# Side-chain swaps in a minibinder against Spore coat protein U domain-containing protein

The target is Spore coat protein U domain-containing protein from Enterobacteriaceae.

Target sequence: MAIFTMLLSNKSISTTVQASFKISEHIFNGCQISQKKEIDFGNLSIAELVDKRPVAVGEIDVCCTPGVVIGVTLDGGKAASNNQRNMQTPDHKLLSYDIFFDPAYTLLWPPNLNHEYSEATSEPIAIPLYARLDTHNSIPKTGNYQDVINVTVKY

Starting binder sequence: MLFGVVFKDEHGWSVLVYEADPAHPLKPDAKSGPKTVMFKTLEKVEEYLEKLKEEHPDVEIIWLD

Computed backbone of the complex, before any changes:
């Protein structure tokens, strides 16, 4: 375990959780989708997990015909259970996370719920993904946690 | 009941419009499909909110910091 190694080498204590997120793109004719920014929680100590609810913001840019209303759907990822999204290690330890519609992390974006976007201008649509870890008041095992979300864009 | 949540980020202003049960206002109705409309200026947001209130007089507007 990383905790034992770090305690022996320099008397610091940390539990490291690396969390990353990959998007599988679904491209329809007339739209181009790019992942501008990954959802990356980085390396997290146990104190950060216990005392704070770590957040990370990803971004998808969608370039379609100007003035189009688009629908965006996110799936539950590879390890969802009862609409709860989870990242997992290669040996299947889980770390829950949620995606929200808003930068205040108040309105949950559940799996498979369509969200319409439009711009009042003719610019490409930047879609932020506001992610927050949820440890459910427990300390996760150390490890490298990952998930893959399929993003579907319709217009 | 219709809600409109207004927020700003590095890309500009957004108005997130959704329906929810007043008993659970933070859970958008899964079948209504929430909608975000994006604007460059606060003036445009205010114009949109006036129109939204005319169409839905009981809409609740929430401003996020």
């Amino acid at each position: 375990m990383a905790i034992f190694t770090m305690l022996l080498s320099n008397k610091s204590i940390s539990t490291t959780v690396q969390a990353s997120f990959k998007i599988s793109e679904h491209i329809f004719n007339g739209c181009q989708i790019s992942q501008k920014k990954e959802i990356d929680f980085g390396n997290l100590s146990i104190a950060e997990l216990v005392d704070k609810r770590p957040v990370a913001v990803g971004e998808i840019d969608v370039c379609c015909t100007p003035g189009v209303v688009i629908g965006v759907t996110l799936d539950g990822g590879k390890a969802a259970s009862n609409n709860q999204r989870n990242m997992q290690t290669p040996d299947h330890k889980l770390l829950s996370y949620d995606i929200f519609f808003d930068p205040a992390y108040t309105l949950l974006w559940p799996p498979n719920l369509n969200h319409e976007y439009s711009e009042a201008t003719s610019e490409p649509i930047a879609i932020p993904l506001y992610a927050r870890l949820d440890t459910h008041n427990s300390i996760p095992k150390t490890g490298n946690y990952q998930d893959v979300i399929n993003v579907t864009v319709k217009y | 009941m219709l809600f409109g949540v207004v927020f700003k980020d590095e890309h500009g202003w957004s108005v997130l419009v959704y329906e929810a049960d007043p008993a659970h206002p933070l859970k958008p109705d899964a079948k209504s499909g929430p909608k975000t409309v994006m604007f460059k200026t606060l003036e445009k947001v205010e114009e949109y909110l006036e129109k939204l209130k005319e169409e839905h007089p009981d809409v609740e507007i929430i401003w996020l910091d």

All structures and binding effects described here are computed predictions, not measurements.

## Round 1: Pro28Asn

Pro28, in a binder loop, only grazes the target's Phe101 and Leu108. Under Pro28Asn, predicted affinity holds steady. The asparagine forms a hydrogen bond to the backbone of target Leu108, which may merely repay the cost of taking its amide out of water. The starting design remains the parent sequence, the best design so far and the basis for the next swap.

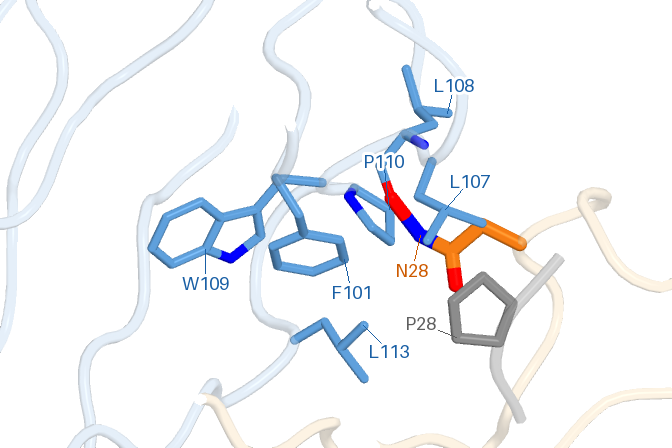
Pro28Asn, with the old side chain in gray, the new one in orange, and target residues including Phe101 and Leu108 in blue. These views use one predicted model apiece and draw its polar contacts as dashes; the text counts only contacts that most of the models share.

## Round 2: Phe7Lys

Phe7, on the binder's first strand, rests against target Asp102 and Pro103. With Phe7Lys, the design is predicted to bind more loosely than the parent sequence.

Lysine hydrogen-bonds to the backbone of target Phe101 but leaves Pro103, and contacts with target Leu107 and Ala120 are lost elsewhere. A flexible, charged chain is probably a poor substitute for a broad ring here. Phe7 stays.

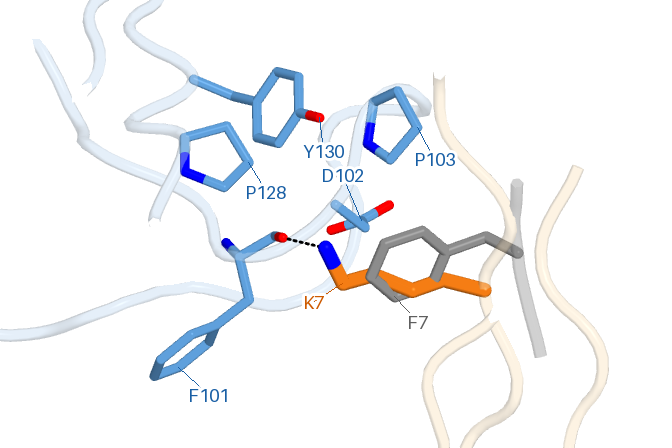
Phe7Lys beside target Phe101, Asp102 and Pro103.

## Round 3: Pro34His

The binder's loop residue Pro34 touches target Phe101, Leu113 and His115, and its backbone hydrogen-bonds to that of target Glu116. For Pro34His, the computed verdict is neutral. Histidine gives up Phe101 but keeps the other contacts, including the backbone bond, which may matter more than the particular ring. The swap is not kept.

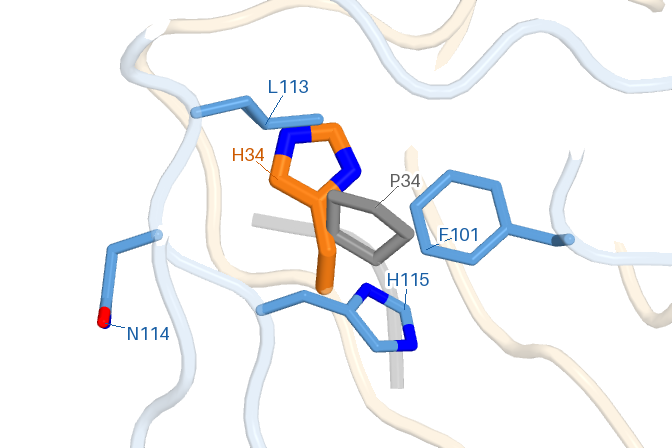
Pro34His near target Phe101, Leu113 and His115.

## Round 4: Pro34Phe/Met38Lys

Pro34 now changes together with Met38. This residue on the binder's third strand lies against target Tyr117, Glu119 and Ile125 and makes backbone hydrogen bonds with Ser118 and Ala120. Against the parent sequence, Pro34Phe/Met38Lys is predicted to leave binding about the same.

Phe34 preserves the proline's contacts. Lys38 still meets Tyr117 and Ile125, and exchanges the old backbone pairing for a hydrogen bond to the backbone of target Ala126. Both sites may be tolerant, though opposing effects could also cancel. Neither swap is kept.

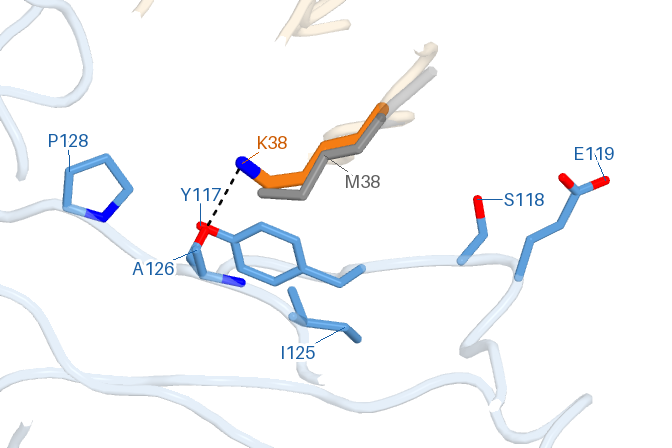
Met38Lys among target Tyr117, Ile125 and Ala126.

## Round 5: Met38Pro

Binder Met38, with its contacts along target Tyr117 to Ala120 and at Ile125, now changes alone. Under Met38Pro, predicted affinity goes up.

Proline only brushes target Ser118, and binder Phe39 loses target Ala120, so the contacts do not explain the gain. Proline cannot donate a backbone hydrogen bond, but it restricts backbone motion and might hold the strand in a useful shape. Met38Pro enters the parent sequence.

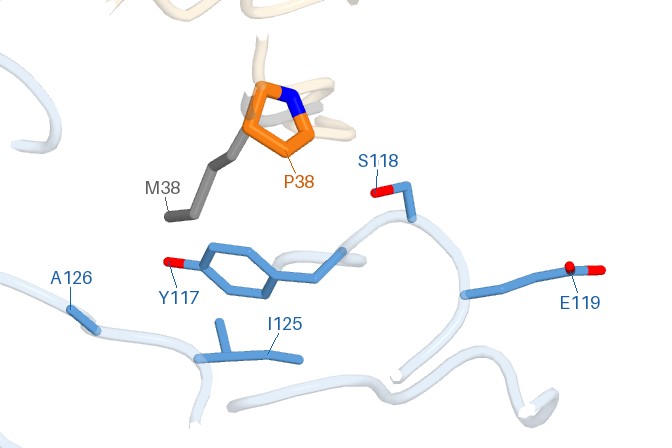
Met38Pro beside target Tyr117, Ser118 and Glu119.

## Round 6: Phe7Met

Phe7Met replaces the binder ring that lies on target Asp102 and Pro103. The resulting design is modelled as a looser binder than the parent sequence. Methionine reaches the same partners, so the difference may lie in the quality of the fit: a flat, rigid ring often sits better on proline than a flexible chain does. Phe7 is retained.

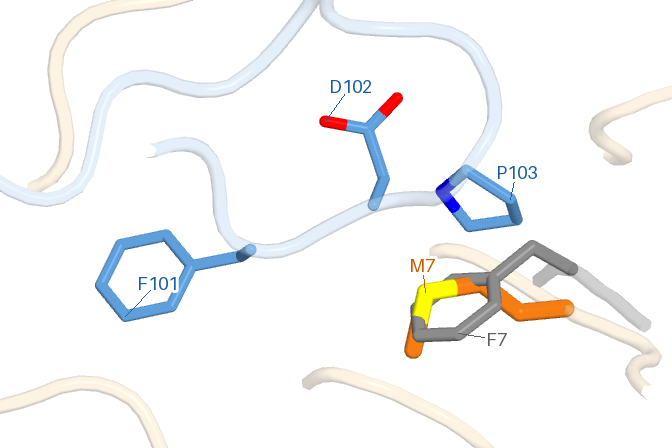
Phe7Met with target Phe101, Asp102 and Pro103.

## Round 7: Gly33Met

Gly33, in a binder loop, makes only glancing contact with target Asn114. The predicted verdict on Gly33Met is neutral. Despite its length, methionine merely skims target Asn114 and Glu116, and it probably buries too little surface to help. The parent sequence stands.

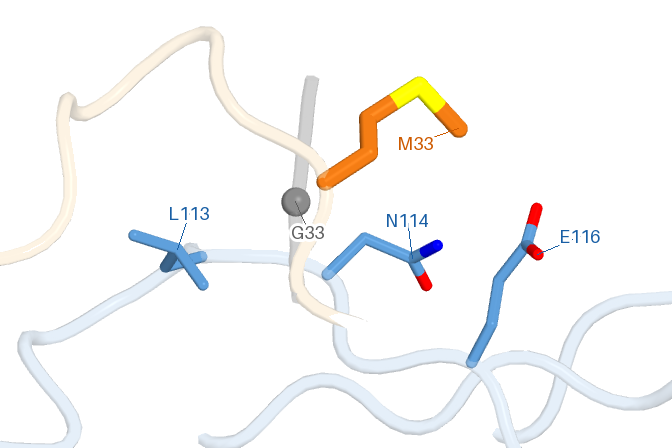
Gly33Met near target Leu113, Asn114 and Glu116.

## Round 8: Leu26Pro

The binder's loop residue Leu26 makes a hydrophobic contact with target Leu107. Against the parent sequence, Leu26Pro is predicted to give a poorer binder.

Proline finds no stable partner on the target, and binder Val5 also loses its contact with Leu107. Uncovering that nonpolar side chain is a likely cause, perhaps along with a change in loop shape. Leu26 stays.

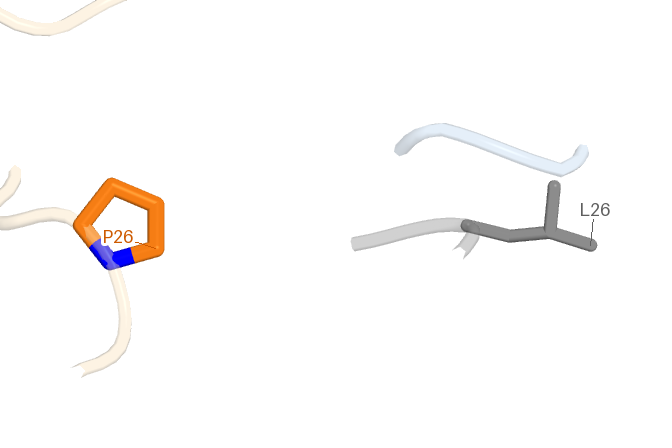
Leu26Pro, with the old binder laid onto the new pose and no target residue near enough to draw.

## Round 9: Pro34Tyr/Thr36Asn

Binder Pro34 lies on target Phe101, Leu113 and His115. Thr36, on the binder's third strand, touches target His115 and Tyr117, hydrogen-bonds to His115, and pairs with the backbone of Glu116 and Ser118. Under Pro34Tyr/Thr36Asn, predicted affinity falls sharply.

Tyr34 keeps the proline's contacts, while Asn36 keeps the His115 bond but loses the pairing with Ser118. Since position 34 tolerates other rings, suspicion falls on asparagine, which is more polar than threonine and less suited to strands. Neither swap is tested alone, however, and both are dropped.

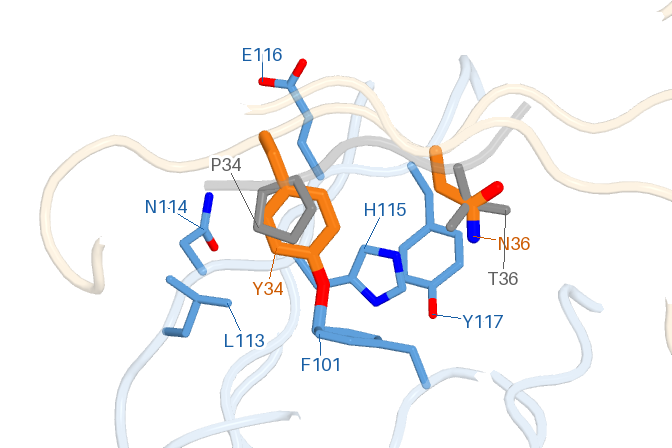
Pro34Tyr/Thr36Asn along target Phe101, His115, Glu116 and Tyr117.

## Round 10: Lys35Arg

Lys35, on the binder's third strand, leans on target Glu116 and Ser118. With Lys35Arg, the design is expected to bind about as tightly as the parent sequence. Arginine forms a salt bridge with Glu116 but leaves Ser118. Water competes strongly for charged groups, which may explain why the bridge brings no net gain. Lys35 stays.

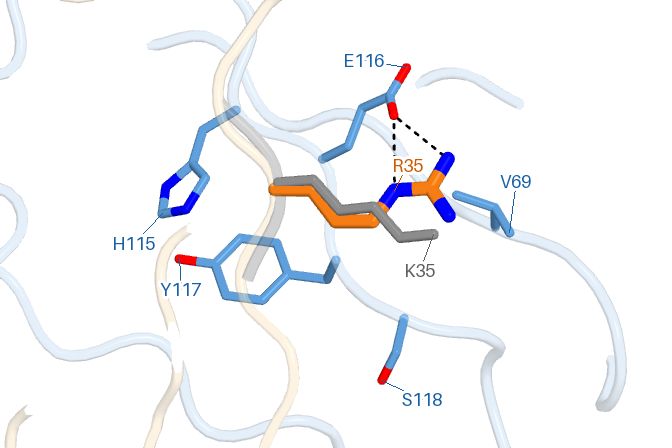
Lys35Arg beside target Glu116 and Ser118.

## Round 11: Val5Ile/Glu10Pro

Val5, on the binder's first strand, touches target Leu107, while binder Glu10 sits in a loop near the like charge of target Glu59. For Val5Ile/Glu10Pro, the computed verdict is strongly unfavorable.

Ile5 still reaches Leu107, and Pro10 makes no lasting contact. The like-charge pairing disappears, but so do the hydrogen bonds from binder Asp9 to target Tyr130 and from binder His11 to target Glu59. Proline may distort the loop, or isoleucine may crowd its neighbors; the pair cannot separate these explanations. Both swaps are dropped.

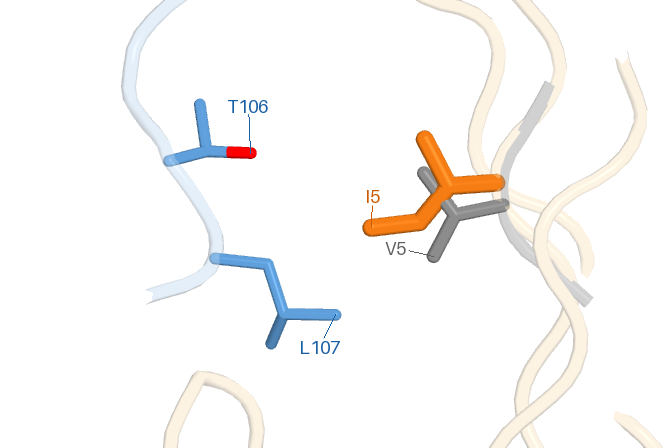
Val5Ile next to target Thr106 and Leu107.

## Round 12: Leu26Tyr

Binder Leu26, which covers target Leu107, becomes aromatic. Against the parent sequence, Leu26Tyr is predicted to leave binding essentially unchanged. Tyrosine keeps Leu107, adds target Thr106 and makes a backbone hydrogen bond with target Leu108. Covering Leu107 seems to be the main requirement, and either side chain meets it. The swap is not kept.

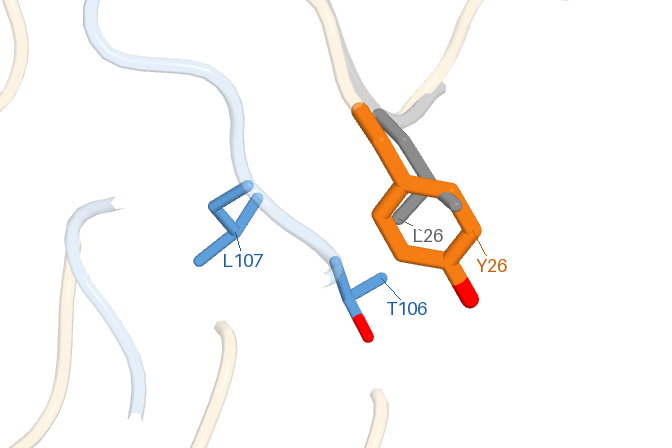
Leu26Tyr with target Thr106 and Leu107.

## Round 13: Phe7Trp/Thr36Leu

Binder Phe7 rests on target Asp102 and Pro103, and binder Thr36 lies against target His115 and Tyr117, hydrogen-bonding to the histidine. Under Phe7Trp/Thr36Leu, predicted affinity rises sharply.

Trp7 spreads across target Phe101, Asp102 and Leu107 and hydrogen-bonds to the Phe101 backbone. Leu36 gives up the bonds to target His115 and Ser118 but nestles against the rings of Phe101, His115 and Tyr117. Burying more nonpolar surface around Phe101 is a plausible reason, although this round cannot divide the credit. Both swaps join the parent sequence.

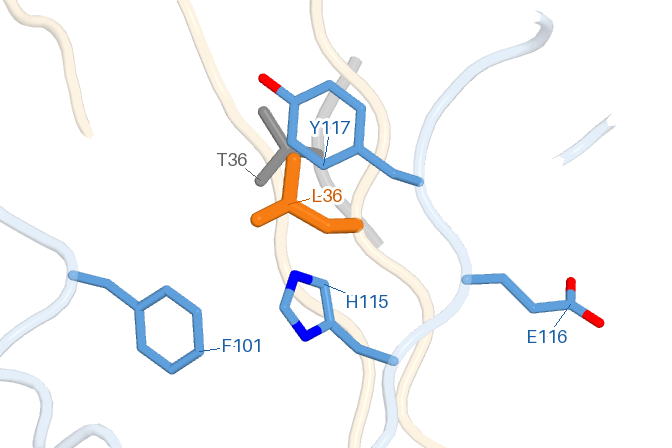
Thr36Leu among target Phe101, His115 and Tyr117.

## Round 14: Lys27Arg

Lys27, in a binder loop, lies against target Leu108. With Lys27Arg, the design is predicted to bind more tightly than the parent sequence.

Arginine touches the same leucine. Elsewhere, binder Lys35 gains a salt bridge to target Glu116, while binder Asp9 loses its bond to target Tyr130 and binder Leu36 leaves target Phe101. Arginine's flat end group might cover Leu108 better, but these mixed changes give no clear explanation. Lys27Arg is carried forward.

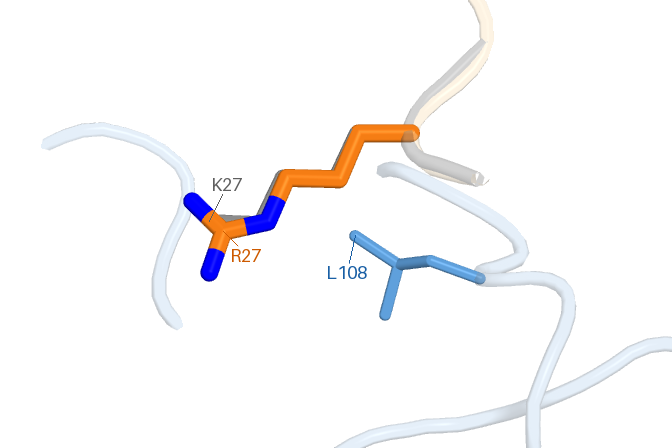
Lys27Arg beside target Leu108.

## Round 15: Trp7Phe

Binder Trp7, spanning target Phe101, Asp102 and Leu107, returns to phenylalanine. The predicted verdict on Trp7Phe is unfavorable.

Phenylalanine touches the same residues but cannot donate a side-chain hydrogen bond to the Phe101 backbone. This reversal isolates a contribution from tryptophan. Lysine makes such a bond in round 2 and still fares poorly, so the advantage probably comes from combining a large ring with a donor. Trp7 stays.

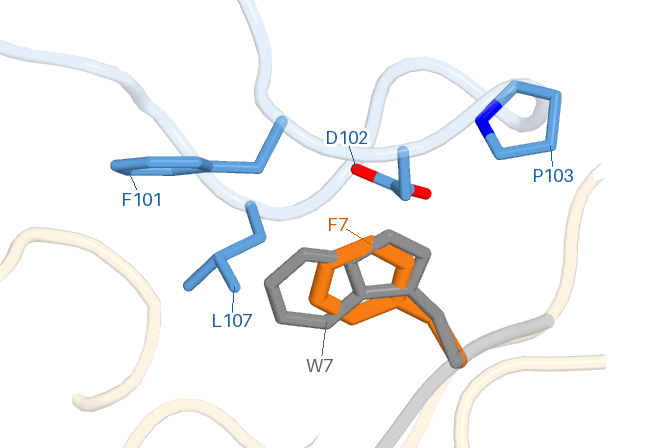
Trp7Phe near target Phe101, Asp102 and Leu107.

## Round 16: Val5Glu/Leu64Val

Binder Val5 touches target Leu107, and Leu64, on the binder's fourth strand, touches target Asp102. Against the parent sequence, Val5Glu/Leu64Val is predicted to give a far poorer binder.

Glu5 hydrogen-bonds to target Thr106 but brings a negative charge close to Asp102, while Val64 shifts to target Ala104. Binder Trp7 loses its hold on target Phe101 and Leu107. Charge repulsion and a disrupted hydrophobic patch are likely causes, though the shorter residue at position 64 may contribute. Neither swap is kept.

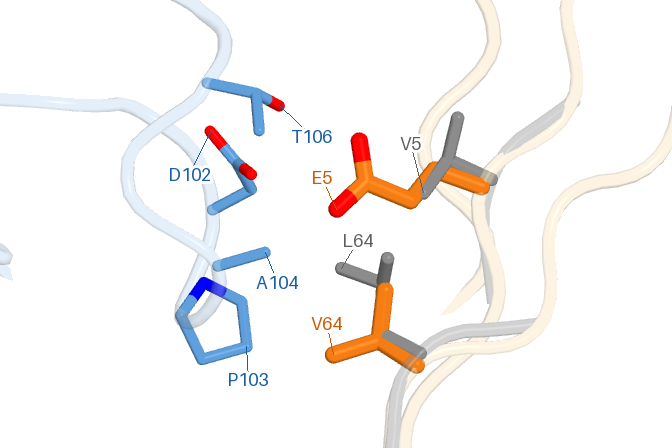
Val5Glu/Leu64Val near target Asp102, Ala104 and Thr106, with the old binder laid onto the new pose.

## Round 17: His11Met

The binder's loop residue His11 hydrogen-bonds to target Glu59 and rests on target Ala126 and Pro128. Under His11Met, predicted affinity holds steady.

Methionine keeps the nonpolar contacts and loses the bond. In possible compensation, binder Asp9 regains its bond to target Tyr130, and binder Glu10 no longer sits near target Glu59. The parent sequence is unchanged.

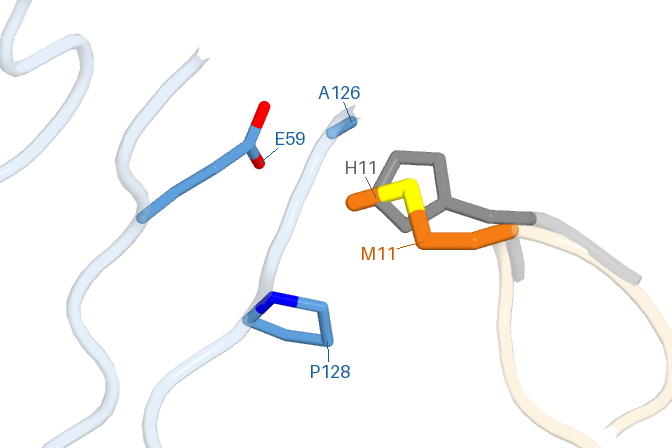
His11Met with target Glu59, Ala126 and Pro128.

## What this target wants from a binder

The best design carries Phe7Trp/Lys27Arg/Thr36Leu/Met38Pro. It is predicted to bind far better than the starting design, and its interface is modelled with confidence.

Final binder sequence: MLFGVVWKDEHGWSVLVYEADPAHPLRPDAKSGPKLVPFKTLEKVEEYLEKLKEEHPDVEIIWLD

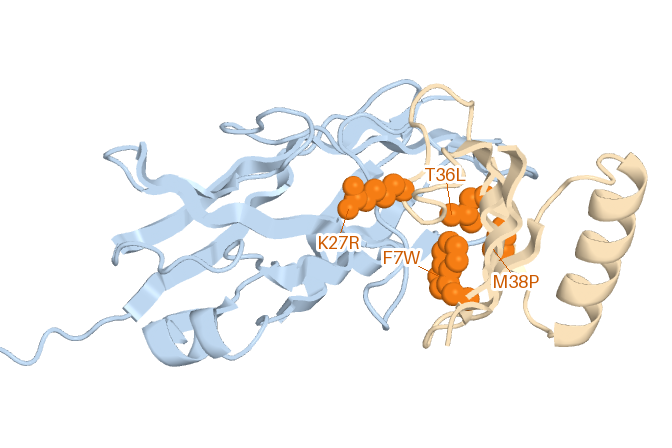
The whole final complex, with the target in pale blue, the binder in pale orange, and side chains that differ from the start as orange spheres.

The predictions favor hydrophobic cover over target Phe101 and Leu107, supplied by binder Val5, Trp7, Leu16, Tyr18, Leu26 and Pro28. Position 7 does best with tryptophan's large ring and hydrogen-bond donor, position 26 accepts leucine or tyrosine, and position 27 prefers arginine to lysine.

They also favor backbone pairing of binder positions 34 and 36 with target Glu116 and Ser118. Leucine suits position 36, although it is tested only together with a change at 7, and proline is preferred at 38 for reasons the contacts leave open. Binder positions 11, 28, 33, 34 and 35 tolerate the single swaps tried, and an extra hydrogen bond or salt bridge does not ensure a predicted gain.

The predictions argue against lysine or methionine at binder position 7 and proline at 26. On the less certain evidence of paired swaps, they also disfavor a negative charge at 5, proline at 10 and asparagine at 36.